Tuning a minibinder against a putative phosphoglycerate mutase

A leucine sits beside a glycine near the end of a helix in our target, a putative phosphoglycerate mutase from Micrococcales. Nearby lies an alanine-rich surface with polar and charged edges. Our 67-residue minibinder starts out facing this site with its first and third helices.

Target sequence: MIAAIPGPSERLMLSKNPKRLIVLRHGQTTHNAGGIWQGQLDTELSEVGLQQAAAAATVLAERTPDVVRSSDLRRAYATAQAVVGLTGQDIESDPRLREINVGEWQGKSGEEVRERHGAELDAIARGEDVRRGETGETVAEVAARALAATKDLIDELPVGGLGLIVTHGVAGRALAASLVGIDLHAAWLALGGLHNCHWVELSEGAHGWRIEKWNAHA

Starting binder: MKKVIKKLRKAVREVYEEIKSGKNSEKIAEEKLEIIEKIYEKRPEEEVQELAPYYQQMIFLIKLIKR

A model of the two together, with the target as the first chain:
């Protein structure tokens, strides 16, 4: 089969390849399965989480990401290891990609937090950016640090390059919303939470970044 | 520990590349799995956690081959 040679106009369009990102939430942890607030507690993937990561890795390795960057928390790093185990790349970790610090809620069940902090949980459900666990972070603070890490990664990508970011549920939604310029309150109400080992696909368009897929999966 | 991780990653990658090439990879995958299982079973719990992603990846690849 003889491939057609693209014309000058088509070659110009093909040479202008947008940068792309995939933002992957780590696989299930034992604390996810038990409904426990993790925050920056350094929890591990469950057996289900490892299976999820293995499945996602076969899809994502085929995308041949140019850069793989991960939260330094074990659950995210282990999920990235499944991908780079197939691609042969090294992983660079970045603590700016960590999950929201949940302060005093760390390690508590949803029931335990609701008993003392029900009003705060209700406010969060309405999209208010309540500081988690009194001493933790707001979503806005997470968005700021995760976006900074993402912009550094984007700057490292070659023309038309693909970056893979392995991160967490709150961090991933906050990052995606901030990158595309959606107000965090609106994003919290409109976009469902990322499931374990689901991902967001984003591309850089003429007028900014665009979400192409939300909650994609293997 | 680094040598073991490199060995596991190499085994996983070799099986993956065989699958991608369209070759019959079942024999190679079973041979690599036996090696990995012996390594995995002998390790202290904390070392097992570092190896788990590669072990589970191998299990997943073998399931793909066998359906």
């Amino acid at each position: 089969m003889i491939a057609a040679i693209p014309g000058p106009s088509e070659r110009l369009m093909l040479s202008k390849n947008p940068k792309r990102l995939i933002v992957l939430r780590h696989g299930q942890t034992t604390h996810n399965a038990g409904g426990i607030w993790q925050g920056q507690l350094d929890t591990e993937l469950s057996e289900v989480g490892l299976q999820q990561a293995a499945a996602a890795a076969t899809v994502l390795a085929e995308r041949t990401p140019d850069v793989v960057r991960s939260s330094d928390l074990r659950r995210a790093y282990a999920t990235a290891q499944a991908v780079v185990g197939l691609t042969g790349q090294d992983i660079e970790s970045d603590p700016r990609l960590r999950e929201i610090n949940v302060g005093e809620w760390q390690g508590k069940s949803g029931e335990e937090v609701r008993e003392r902090h029900g009003a705060e949980l209700d406010a969060i459900a309405r999209g208010e950016d309540v500081r988690r666990g009194e001493t933790g972070e707001t979503v806005a603070e997470v968005a700021a640090r995760a976006l900074a890490a993402t912009k550094d990664l984007i700057d490292e990508l070659p023309v038309g390059g693909l970056g893979l970011i392995v991160t967490h549920g709150v961090a991933g939604r906050a990052l995606a919303a901030s990158l595309v310029g959606i107000d965090l309150h609106a994003a919290w109400l409109a976009l469902g939470g990322l499931h374990n080992c689901h991902w967001v696909e984003l591309s850089e368009g003429a007028h900014g970044w665009r979400i192409e897929k939300w909650n994609a999966h293997a | 520990m680094k040598k073991v991780i490199k060995k596991l990653r190499k085994a996983v990658r070799e099986v993956y590349e065989e699958i991608k090439s369209g070759k019959n990879s079942e024999k190679i995958a079973e041979e690599k799995l036996e090696i990995i299982e012996k390594i995995y079973e002998k390790r202290p719990e904390e070392e097992v956690q570092e190896l788990a992603p590669y072990y589970q990846q191998m299990i997943f690849l073998i399931k793909l081959i066998k359906r």

All the structures and binding effects described here are computed predictions, and none comes from a laboratory measurement. Each round alters the baseline, meaning the best design so far.

Round 1. The change is Q57→N in binder helix 3, where glutamine hydrogen bonds to the backbone of target A54 and rests against A54 and L86. When it enters the baseline, predicted binding improves greatly. Asparagine instead touches target A82 and bonds to its backbone, while binder L61 reaches target L86. The shorter amide probably fits this close-set surface better, and it is carried forward.

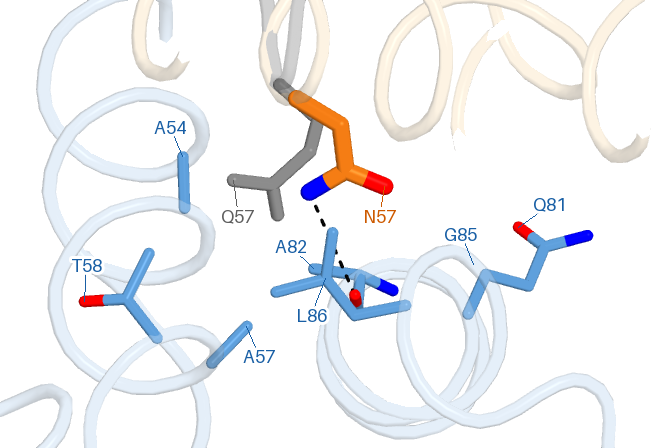
Q57→N, with the old side chain gray, the new one orange, and target residues including A54, A82 and L86 blue. Here and below, any dashes link polar atoms that lie close in one sampled model; a bond that most other predictions lack is treated as absent in the text.

Round 2. Q49→S, Y54→F and F60→I arrive together in helix 3. On the target, the glutamine touches E44, the tyrosine Q81 and G85, and the phenylalanine A54, A55 and T58. The predicted verdict on binding: much worse. Serine only grazes target E44, while binder F54 keeps just G85 and I60 just A54. Thinner packing is a plausible cause, though no single change can be blamed.

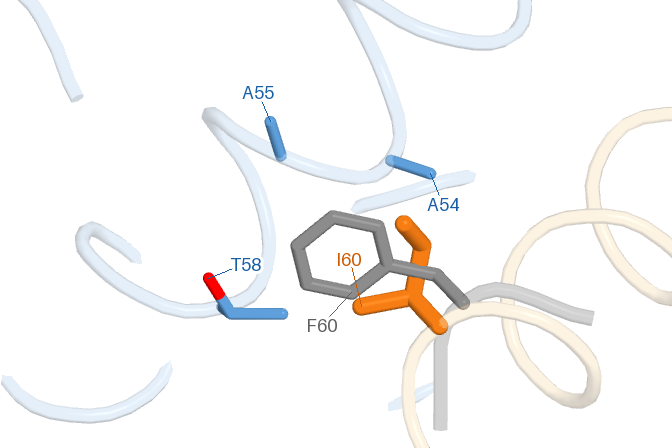
F60→I beside target A54, A55 and T58.

Round 3. Q49→E, Q56→V and N57→M replace residues that touch target E44, L50 and A82, respectively. If these changes were made, binding would probably be compromised. Glutamate forms a salt bridge with target R74 but sits near the like-charged E44. Valine adds target Q51, and methionine spreads over A54, A82 and L86 without the backbone hydrogen bond. Repulsion or the missing bond may outweigh the extra packing.

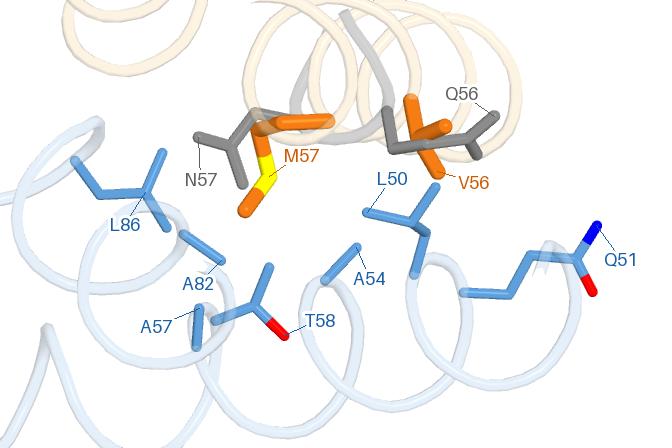
N57→M and Q56→V among target L50, Q51, A54, A82 and L86.

Round 4. Q49→D alone alters the binder residue lying against target E44. Compared with the baseline, this binder shows a large loss of predicted affinity. It cannot be placed reliably on the target, so its contacts are unknown. One possibility is that a short acidic side chain is repelled by E44.

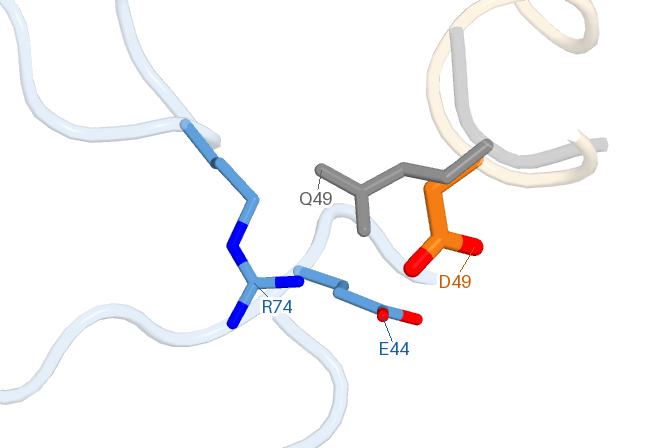
Q49→D overlaid on the baseline pose, near target E44 and R74.

Round 5. Y16→V takes us to helix 1, where tyrosine leans on target A61 and L86 and hydrogen bonds to E62. With valine introduced, modelled binding is greatly weakened. Of those partners, only L86 remains. Valine seems too short to span them, and it has no hydroxyl to offer the glutamate.

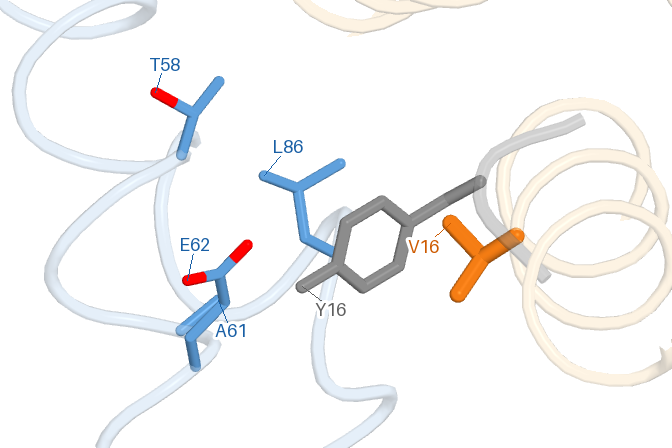
Y16→V with target T58, A61, E62 and L86.

Round 6. V12→A trims a helix 1 residue that only brushes target G85 and L86. The computed verdict: much weaker binding. Alanine brushes the same spot, but binder Y16 loses its bond to target E62, and binder N57 and L61 lose their packing against A82 and L86. Valine may therefore act as a support that positions other interface residues.

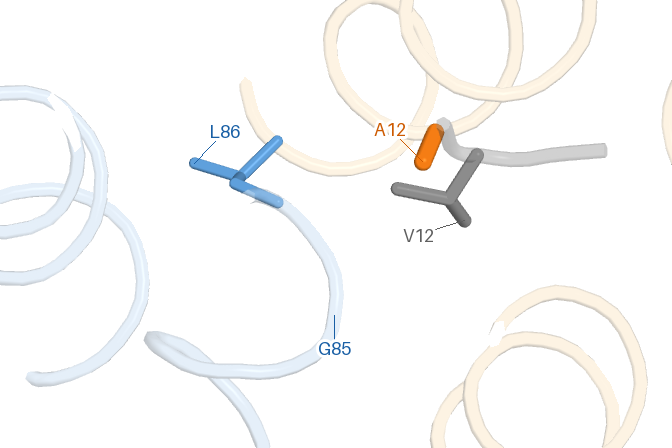
V12→A next to target G85 and L86.

Round 7. R9→V replaces a helix 1 arginine that hydrogen bonds to the backbone of target V84 and Q89. Were this change made, binding would be expected to improve. Valine settles against target G85, and binder Y54 gains a hydrogen bond to target Q81, although binder L61 leaves L86. Glycine exposes the backbone, which may suit a compact nonpolar neighbour. V9 joins the baseline.

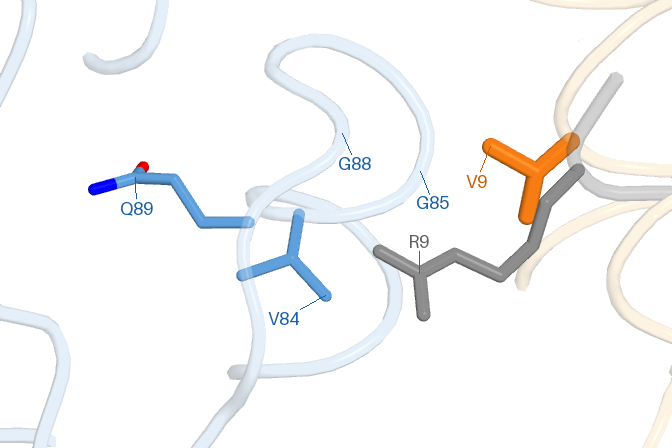
R9→V facing target V84, G85, G88 and Q89.

Round 8. Y16→F removes the hydroxyl from a ring that currently rests on target A61 and L86. Relative to the baseline, predicted affinity drops sharply. No dependable bound arrangement emerges. The hydroxyl appears to matter, but this baseline shows no bond from it to target E62, so the contacts do not fully explain the loss.

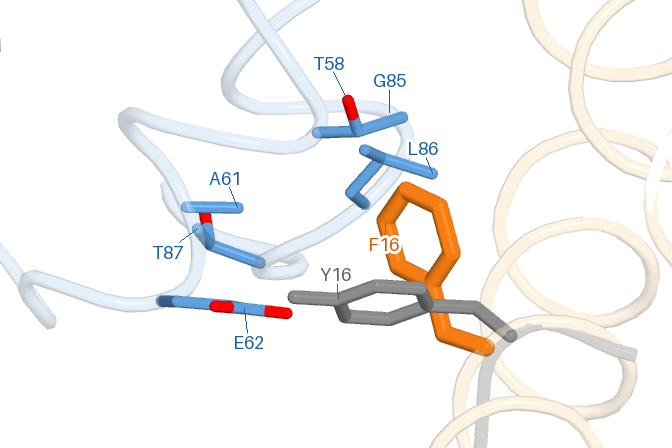
Y16→F overlaid on the baseline pose, near target A61, E62 and L86.

Round 9. Y16→I puts a branched side chain where the same ring meets target A61 and L86. When it goes into the baseline, predicted binding weakens greatly. Isoleucine holds only L86, and binder R13 stops packing against target L86 and G88. Hydrophobic character alone is apparently no substitute for tyrosine's reach and polar tip.

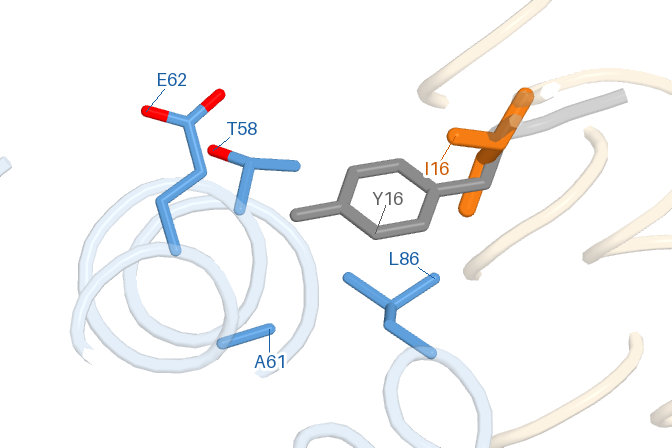
Y16→I beside target T58, A61, E62 and L86.

Round 10. V9→E places a charge where the binder's valine meets target G85. The modelled verdict on binding: worse. Glutamate still touches G85, but binder R13 loses its backbone bond to target L86 and its packing against T87. The new acid may draw this arginine, a helical turn away, from its partners.

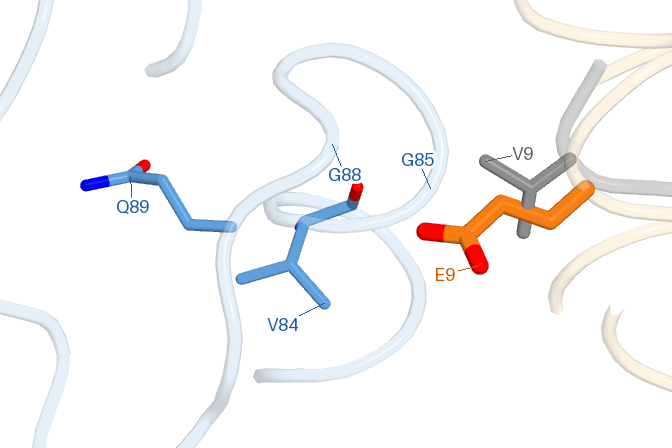
V9→E with target V84, G85, G88 and Q89.

Round 11. E50→R, Q56→Y and F60→Y all fall in helix 3. On the target, the glutamate grazes Q81, the glutamine touches L50 and Q51, and the phenylalanine covers A54, A55 and T58. If all three were made, binding would be expected to improve. Arginine lies against target R74, with a backbone hydrogen bond to Q81. Binder Y56 keeps the old partners and adds packing and a hydrogen bond with target E47, while binder Y60 covers the same patch as before. The wider footprint probably helps, but the credit belongs to the set, and all three are carried forward.

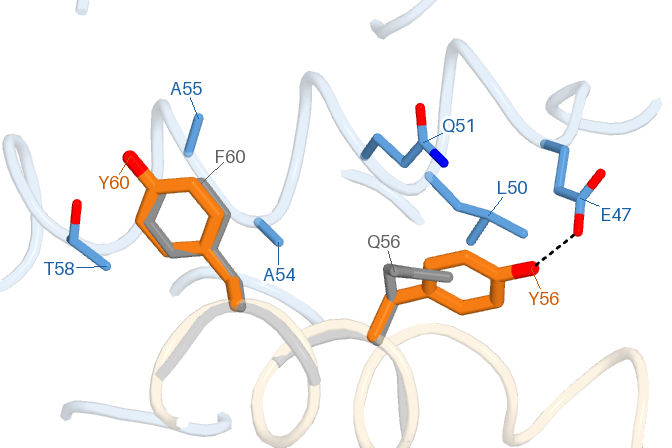
Q56→Y and F60→Y along target E47, L50, Q51, A54, A55 and T58.

Round 12. R50→Q, A52→V and P53→W alter neighbours in helix 3. The arginine contacts target R74 and Q81, the alanine touches L50, and the proline nestles among L50, A78, Q81 and A82. Against the baseline, this binder shows a large loss of computed affinity. Its position on the target is uncertain. Tryptophan may overfill the proline's niche, though the other changes could contribute.

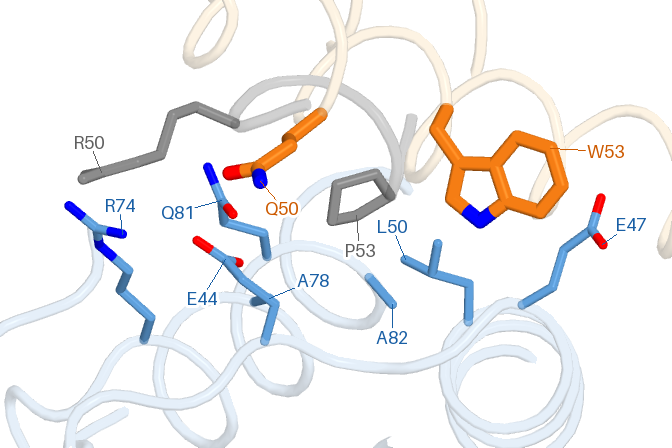
P53→W and R50→Q overlaid on the baseline pose, near target L50, R74, A78, Q81 and A82.

Round 13. V9→L, P53→H and Y60→H affect the valine on target G85, the proline in its niche, and the ring over target A54, A55 and T58. The predicted verdict: far poorer binding. No trustworthy complex is available to inspect. Crowding at binder position 9 or 53 is plausible, as is a poor match between histidine and the target's alanines, but these cannot be separated.

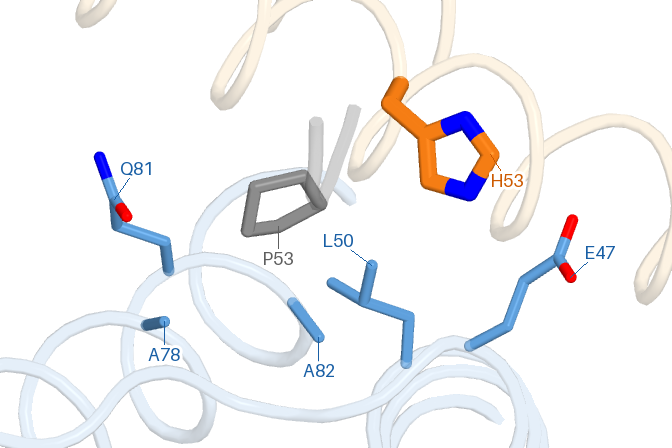
P53→H overlaid on the baseline pose, among target L50, A78, Q81 and A82.

Round 14. L64→V shortens a helix 3 residue that makes only glancing contact with target T58. Once it is introduced, predicted binding falls steeply. The binder finds no convincing placement, which so faint a contact does not explain. Valine favors helices less than leucine does, so the cost may lie in the binder's own fold.

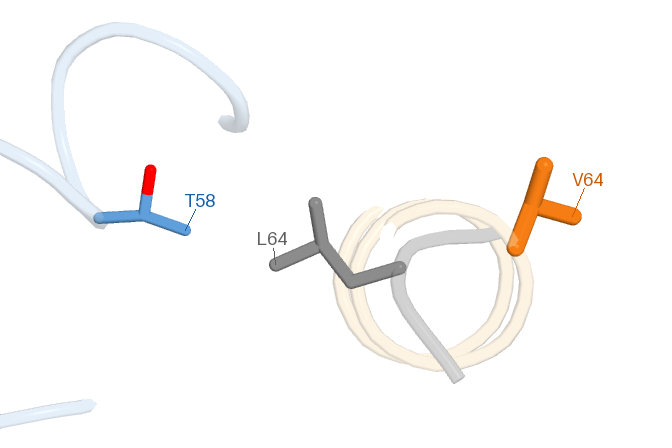
L64→V overlaid on the baseline pose, beside target T58.

Round 15. Y16→I returns on the updated baseline, where tyrosine bonds to target E62 and touches L86. If this change were made, binding would probably suffer. Isoleucine keeps L86, and binder N57 now reaches it too, but the hydrogen bond disappears and binder K20 also leaves E62. Letting go of that glutamate is a likely cost.

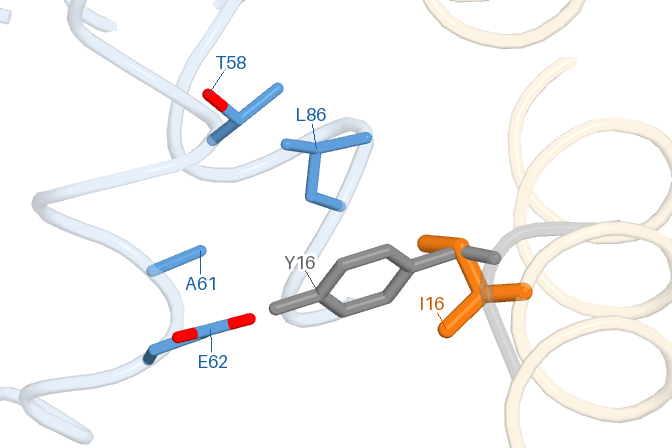
Y16→I near target T58, A61, E62 and L86.

Round 16. P53→L alone replaces the proline tucked among target L50, A78, Q81 and A82. In comparison with the baseline, predicted affinity is far lower. No reliable binding geometry results. Together with the tryptophan and histidine variants, this suggests a niche with little spare room, although proline's backbone shape could also matter.

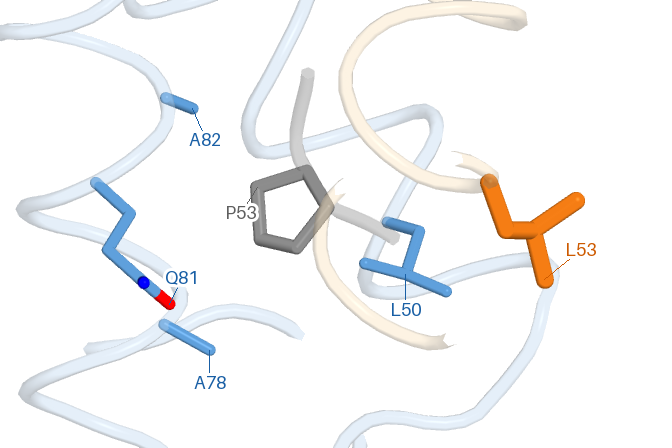
P53→L overlaid on the baseline pose, with target L50, A78, Q81 and A82.

The best design overall comes from round 11. It carries R9→V, E50→R, Q56→Y, Q57→N and F60→Y, is predicted to bind far better than the start, and has a confidently modelled interface.

Final binder: MKKVIKKLVKAVREVYEEIKSGKNSEKIAEEKLEIIEKIYEKRPEEEVQRLAPYYYNMIYLIKLIKR

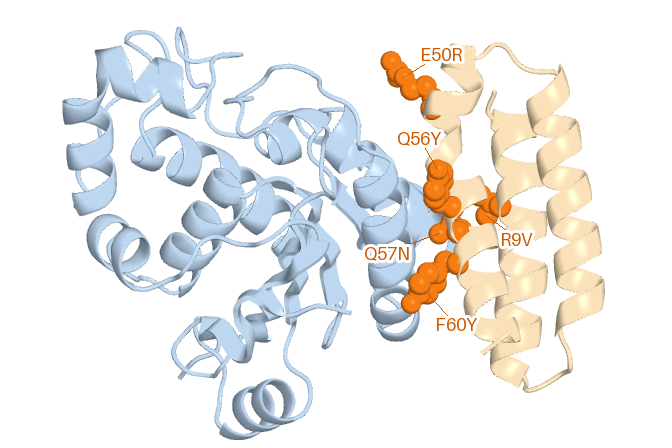
The final complex, with the target pale blue, the binder pale orange, and side chains that differ from the start as orange spheres.

So what does this target want? In binder helix 1, the predictions favor compact, nonpolar V9 against target G85, and tyrosine at 16, whose ring meets target L86 while its hydroxyl reaches E62. Between them, binder R13 bonds to the backbone at the end of the target helix, though no round tests an alternative.

In helix 3, they favor small P53 in the niche by target A78, and the short amide of N57 bonded to the backbone of target A82. Aromatic residues surround these: binder Y54 and Y56 offer hydrogen bonds to target Q81 and E47, and binder Y60 covers A54, A55 and T58. The support for binder R50, Y56 and Y60 applies to them as a group.

The predictions argue against bulk at binder position 53, an acid at 9 or 49, and purely nonpolar replacements for Y16. They also discourage trimming binder V12 or L64, which seem to matter even though they hardly meet the target.